Mutating a nanobody against a dinitrogenase iron-molybdenum cofactor protein

The target is a dinitrogenase iron-molybdenum cofactor protein from Spirochaetota, or possibly one domain of it.

Target sequence: MEQKKMKIAFPSNDRKHVEEHFGHAKEFVFCTLENGKVEATEYVTPPAHAPGVIPAFVHEQGASAIITGGMGGMAVDIFKGHGIDVILGATGTIEENLETFIKGDLESTGSVCDHSHDHG

Starting nanobody binder, numbered sequentially along the chain: QLQLVESGGGLVQPGGSLRLSCEASGFSVRIAVMYWYRQAPGKQRELVAFIKFGGIIDYADSVKGRFTISRDNAKNTVYLQMNSLRPEDTAIYYCAKRLRRRGKRYLYWGKGTPVTVSS

Nothing here is measured; every structure and outcome is a computed prediction.

Is mutating the binder's arginine 30 to serine likely to make it stickier toward the target? Prediction: No, likely less sticky. Arg30, in the CDR1 loop, forms a salt bridge with the target's Asp85 and hydrogen bonds to the target backbone at Ser64 and Gly83. The mutant cannot be placed reliably on the target, plausibly because serine has neither the charge nor the reach. The starting design remains the incumbent, the best so far.

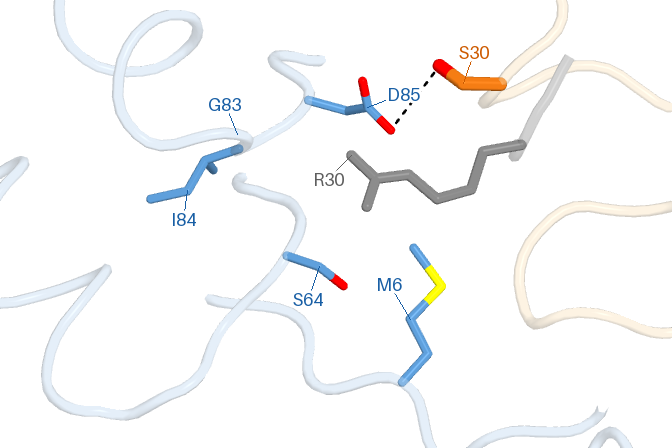
Binder arginine 30 (gray, old) to serine (orange, new), with target residues in blue, including Ser64, Gly83 and Asp85. Here and below, any dashes link polar atoms that lie close in one sampled model; the text counts only contacts that most of the models share.

What is the expected outcome of changing the binder's arginine 30 to tyrosine? Prediction: Probably diminished binding. Tyrosine is longer than serine and can donate a hydrogen bond, yet no convincing complex emerges. A neutral ring cannot reproduce the salt bridge to the target's Asp85, which may be the problem.

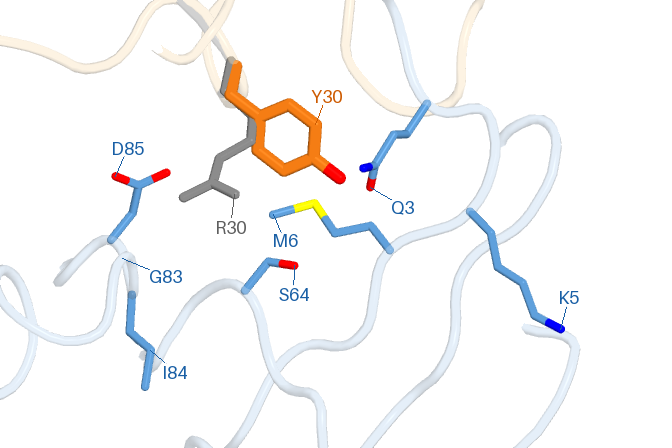
Binder arginine 30 to tyrosine, with the target's Met6, Ser64, Gly83 and Asp85.

Does taking the binder's lysine 97 to tyrosine raise, lower or preserve predicted binding? Prediction: It lowers it. Lys97, in CDR3, makes a salt bridge with the target's Glu107. Tyrosine removes the positive half of that pair, a likely reason that the binder's placement becomes uncertain.

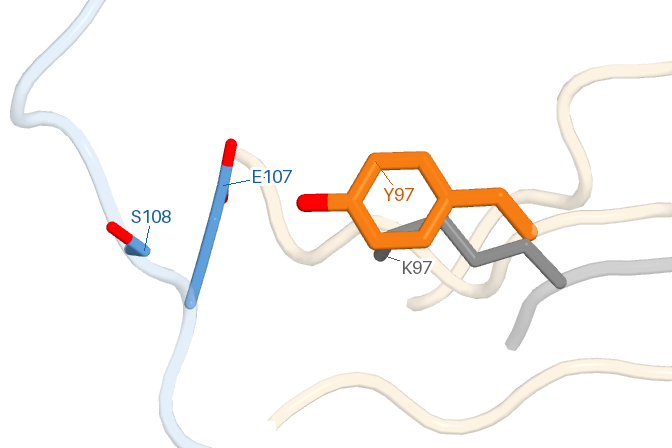
Binder lysine 97 to tyrosine, with the target's Glu107 and Ser108.

True or false: mutating its arginine 30 to phenylalanine would cost the binder some predicted binding. Prediction: True, some is lost. Phenylalanine's side chain can neither pair with the target's Asp85 nor hydrogen bond to its backbone, and the mutant finds no dependable fit. Hydrophobic bulk seems a poor match for this polar spot.

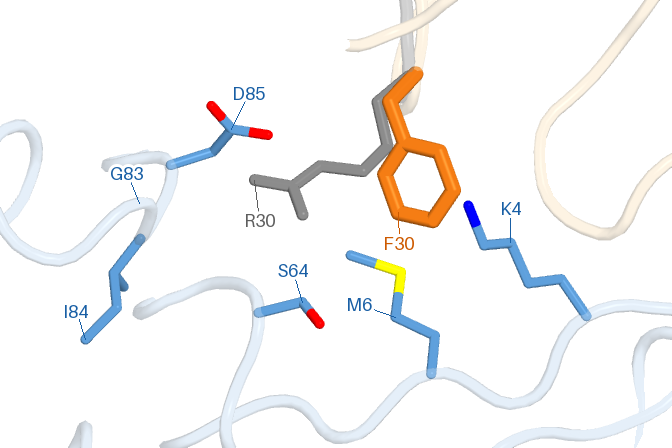
Binder arginine 30 to phenylalanine, with the target's Lys4, Ser64, Gly83 and Asp85.

Would changing its arginine 98 to glutamine strengthen the binder's modelled grip? Prediction: No, it weakens it. Arg98, in CDR3, hydrogen bonds to the backbone of the target's Lys103 and forms a salt bridge with its Asp105. With glutamine, the bound arrangement is unclear. Since glutamine can still donate hydrogen bonds, the missing charge or length probably matters.

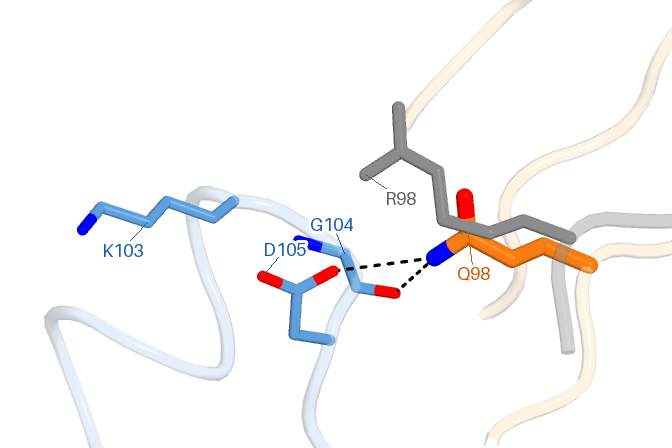
Binder arginine 98 to glutamine, with the target's Lys103, Gly104 and Asp105.

Does mutating the binder's valine 33 to isoleucine reduce predicted binding? Prediction: No, binding roughly holds. Either side chain at this CDR1 position rests against the target's Gly104, and in the mutant the binder's Phe53 also reaches the target's Ile102. The extra carbon appears to fit without paying off, so the incumbent keeps valine.

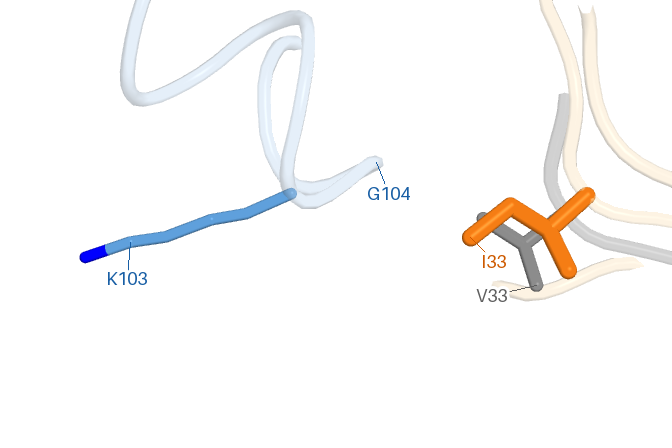
Binder valine 33 to isoleucine, with the target's Lys103 and Gly104.

Is changing the binder's phenylalanine 53 to isoleucine likely to make it stickier? Prediction: Yes, likely stickier. Phe53, in CDR2, lies against the target's hydrophobic Met6, Leu33 and Phe101, of which isoleucine keeps only Phe101. The binder's Val33 also leaves the target's Gly104, and its framework Arg71 loses a salt bridge to the target's Glu2. These losses do not explain the gain, though a smaller side chain may be easier to accommodate. This mutant becomes the incumbent.

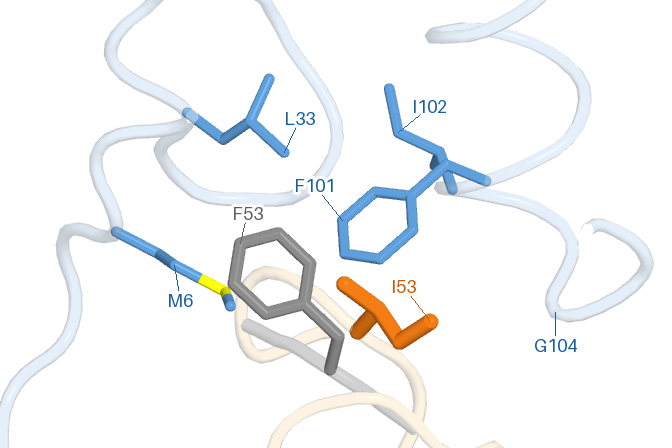
Binder phenylalanine 53 to isoleucine, with the target's Met6, Leu33 and Phe101.

What should we expect from mutating the binder's leucine 99 to phenylalanine? Prediction: Probably unchanged binding. Both side chains at this CDR3 position only graze the target's Glu107, so a larger ring seems to have little to work with. The binder's Arg71 regains its packing and salt bridge with the target's Glu2, to no evident benefit. Leucine stays.

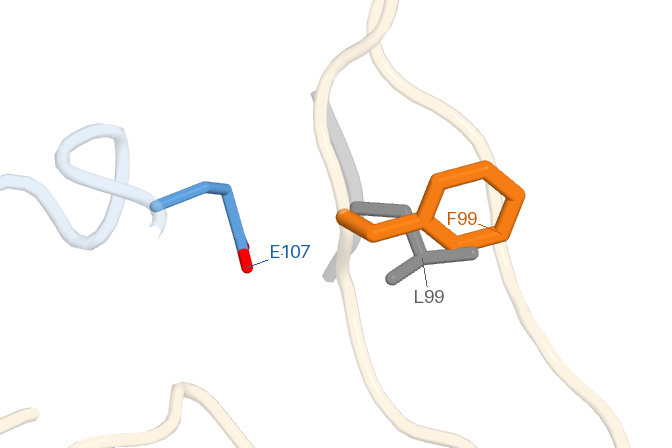
Binder leucine 99 to phenylalanine, with the target's Glu107.

Does changing the binder's arginine 100 to tryptophan raise, lower or preserve computed binding? Prediction: It lowers it. In the incumbent, Arg100 of CDR3 lies along the target's Asp105 and Glu107, and its backbone hydrogen bonds to the latter. The mutant has no well-defined position on the target. A bulky, neutral ring presumably suits this acidic patch less than a flexible, positive side chain.

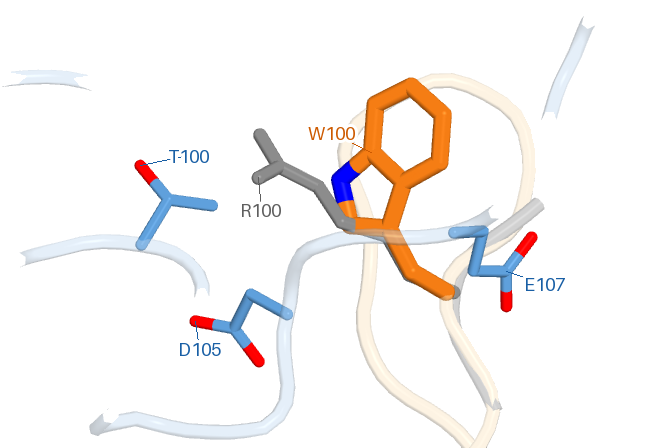
Binder arginine 100 to tryptophan, with the target's Thr100, Asp105 and Glu107.

True or false: taking its arginine 30 to lysine would cost the binder predicted affinity. Prediction: False; binding stays about level. Lysine keeps arginine's packing against the target's Met6 and Ser64, its hydrogen bonds to the Ser64 and Gly83 backbone, and its salt bridge with Asp85, and it adds packing against Asp85. This suggests that the site needs a long, positive side chain, and that either will do. The incumbent retains arginine.

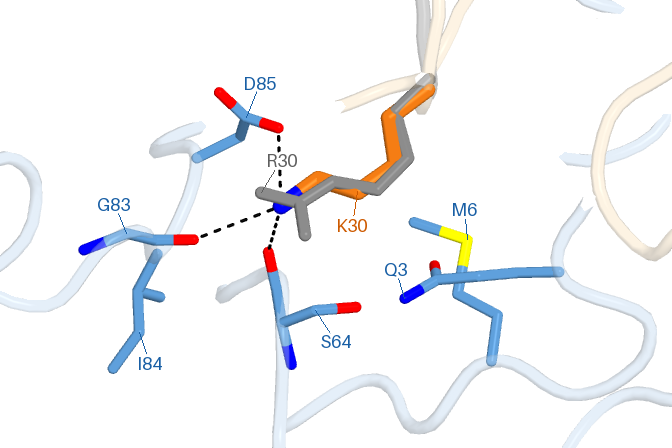
Binder arginine 30 to lysine, with the target's Met6, Ser64, Gly83 and Asp85.

Would mutating its glycine 55 to leucine tighten the binder's predicted hold? Prediction: No, binding stays roughly where it is. Gly55, in CDR2, has no consistent contact with the target, whereas leucine reaches the target's Glu2 and Gln3. These polar loop residues near the chain's start may offer little for a hydrophobic side chain to bury. The mutation is not kept.

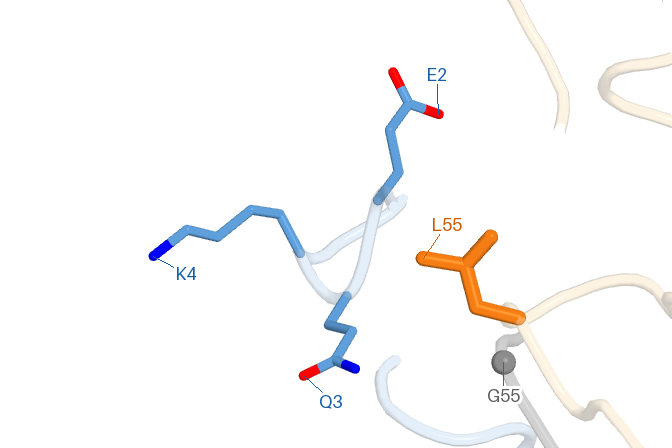
Binder glycine 55 to leucine, with the target's Glu2, Gln3 and Lys4.

Does changing the binder's arginine 30 to threonine reduce expected binding? Prediction: Yes, it reduces it. No trustworthy bound arrangement appears. Like serine, threonine is short and neutral, so it probably cannot span the target's Asp85 and the backbone at Ser64 and Gly83 as arginine and lysine do.

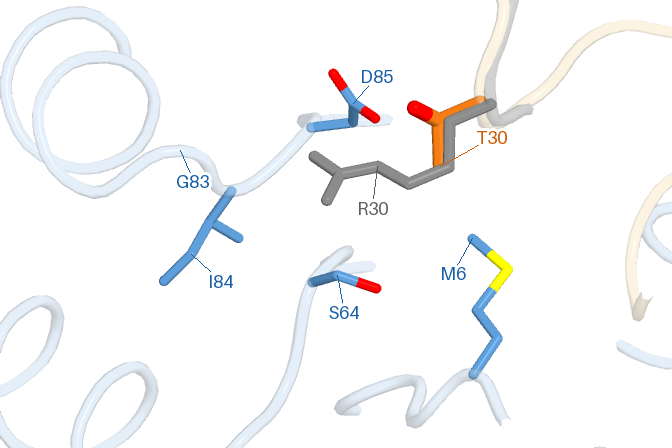
Binder arginine 30 to threonine, with the target's Ser64, Gly83 and Asp85.

Is mutating the binder's glycine 55 to methionine likely to make it stickier? Prediction: No, likely unchanged. Methionine leans on the target's Glu2, where glycine has no steady partner. As with leucine, touching this end of the target seems to add little, and the incumbent stands.

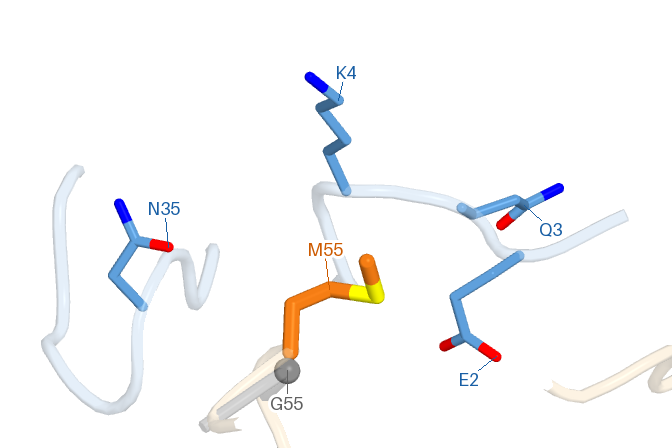
Binder glycine 55 to methionine, with the target's Glu2, Gln3, Lys4 and Asn35.

What is the expected outcome of arginine 30 to tyrosine now that the binder carries Ile53? Prediction: Probably greatly diminished binding. Arginine's links to the target's Met6, Ser64, Gly83 and Asp85 give way to a complex too uncertain to interpret. The change in CDR2 apparently does not relieve the need for a long, positive residue here.

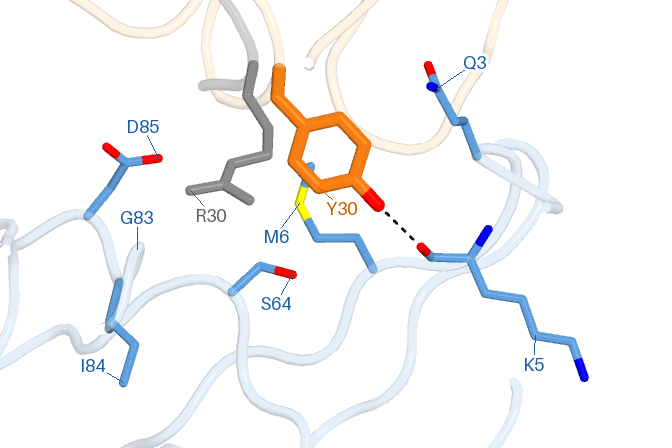
Arginine 30 to tyrosine in the Ile53 binder, with the target's Met6, Ser64, Gly83 and Asp85.

Does mutating the binder's glycine 54 to leucine raise, lower or preserve predicted binding? Prediction: It raises it substantially. Gly54, in CDR2, makes a backbone-to-backbone hydrogen bond with the target's Asn35. Leucine instead nestles against the target's Lys4, Lys5, Met6 and Leu33. The binder shifts, and its Val33 again meets the target's Gly104.

Leucine plausibly helps by covering the target's hydrophobic Met6 and Leu33, which it does not reach from position 55, although the shift may contribute too. This mutant, carrying Ile53 and Leu54, becomes the incumbent.

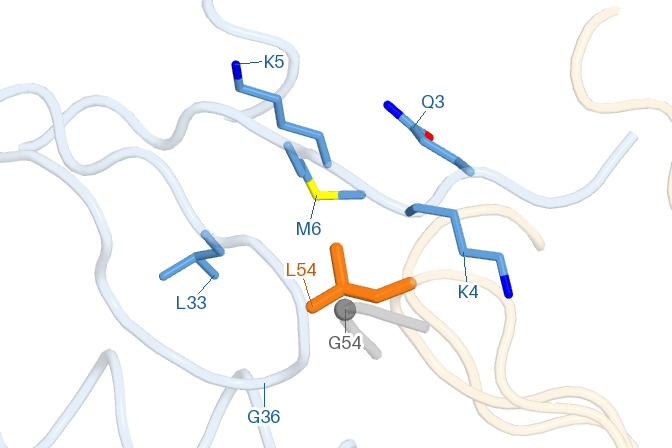
Binder glycine 54 to leucine, with the target's Lys4, Lys5, Met6 and Leu33.

True or false: with Leu54 in place, changing its arginine 30 to serine would cost the binder predicted affinity. Prediction: True, and the loss is large. Serine hydrogen bonds to the target's Asp85, but the salt bridge, the Met6 packing and the bonds to the Ser64 and Gly83 backbone disappear. The binder's Leu54 also loses touch with the target's Lys5 and Met6, suggesting that Arg30 helps seat the neighboring loop.

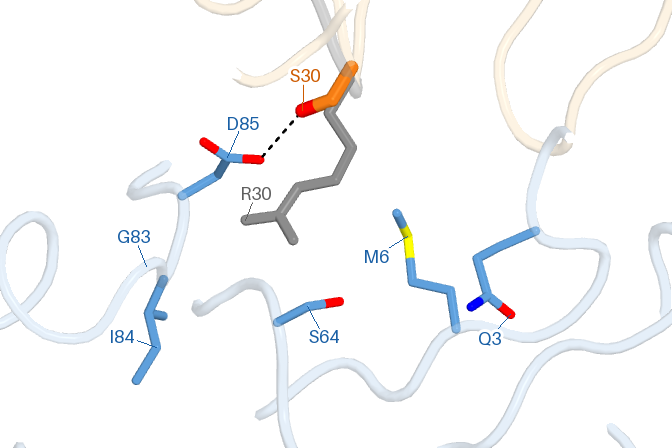
Arginine 30 to serine in the Leu54 binder, with the target's Met6, Ser64, Gly83 and Asp85.

Would mutating its arginine 30 to tyrosine strengthen this incumbent's modelled grip? Prediction: No, it weakens it sharply. Tyrosine gives up arginine's partners to pack against and hydrogen bond with the target's Lys4. The binder moves, and its Leu54 parts from the target's Lys5. The new interaction looks like poor compensation for the salt bridge and backbone bonds.

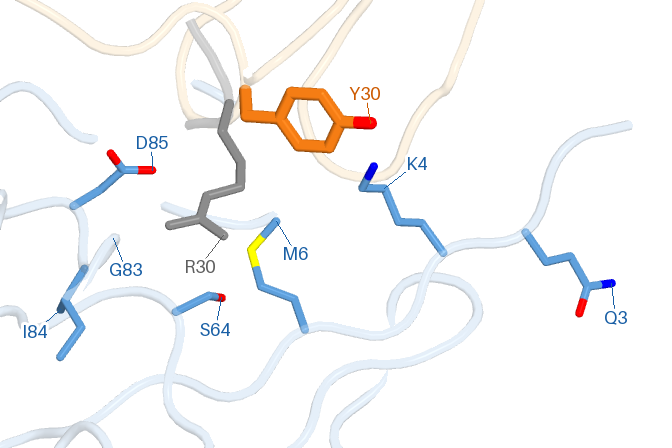
Arginine 30 to tyrosine in the Leu54 binder, with the target's Lys4, Ser64, Gly83 and Asp85.

Does changing the binder's tyrosine 108 to arginine reduce predicted binding? Prediction: No, binding holds about steady. Neither residue at this CDR3 position makes lasting contact with the target. Extra positive charge seems to bring nothing without a partner, and the incumbent keeps tyrosine.

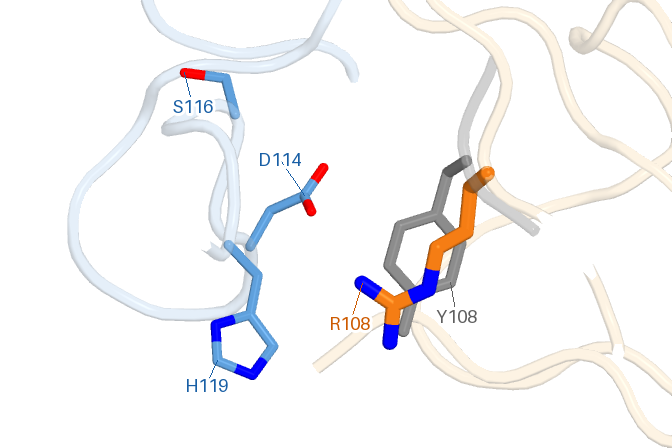
Binder tyrosine 108 to arginine, with the target's Asp114, Ser116 and His119.

Is mutating the binder's isoleucine 31 to glutamate likely to make it stickier? Prediction: No, likely far less sticky. Ile31, in CDR1, sits among the target's Met6, Asp85, Ile87 and Phe101, while the mutant cannot be positioned with any assurance. Glutamate would probably bury a negative charge in a largely hydrophobic patch, next to the already negative Asp85. Isoleucine stays.

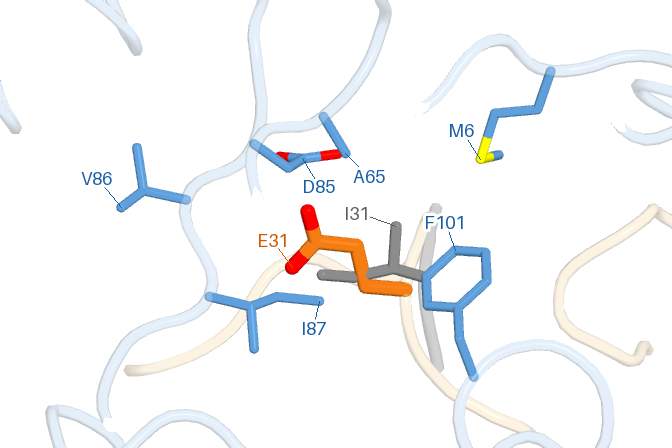
Binder isoleucine 31 to glutamate, overlaid on the incumbent's pose, with the target's Met6, Asp85, Ile87 and Phe101.

The best design overall combines phenylalanine 53 to isoleucine with glycine 54 to leucine. It is predicted to bind far better than the start, and its interface is modelled with moderate confidence.

Final sequence: QLQLVESGGGLVQPGGSLRLSCEASGFSVRIAVMYWYRQAPGKQRELVAFIKILGIIDYADSVKGRFTISRDNAKNTVYLQMNSLRPEDTAIYYCAKRLRRRGKRYLYWGKGTPVTVSS

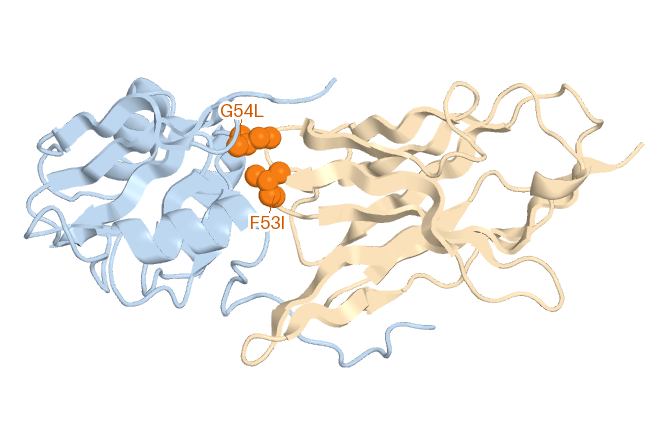
The whole final complex, with the target pale blue, the binder pale orange and its changed side chains, Ile53 and Leu54, as orange spheres.

For this target, the predictions favor hydrophobic packing supported by positive charges. The binder's Ile31, Ile53 and Leu54 together cover the target's Met6, Leu33, Ile87 and Phe101, with Val33 against the target's Gly104. Branched, nonpolar side chains suit these positions, and isoleucine does better than phenylalanine at 53.

At binder position 30, the predictions favor arginine or lysine, long enough to join the target's Asp85 to the backbone at Ser64 and Gly83. The binder's Ser28 also hydrogen bonds to that aspartate, though its importance is untested. In CDR3, they favor keeping Lys97, Arg98 and Arg100 opposite the target's Asp105 and Glu107, where the binder's untested Arg105 adds a salt bridge.

The changes to avoid, by these predictions, are short or aromatic neutral residues at binder position 30, a negative charge at 31, and neutral replacements like those tried at 97, 98 and 100. Added bulk at 33, 55 or 99, or added charge at 108, is expected to make little difference.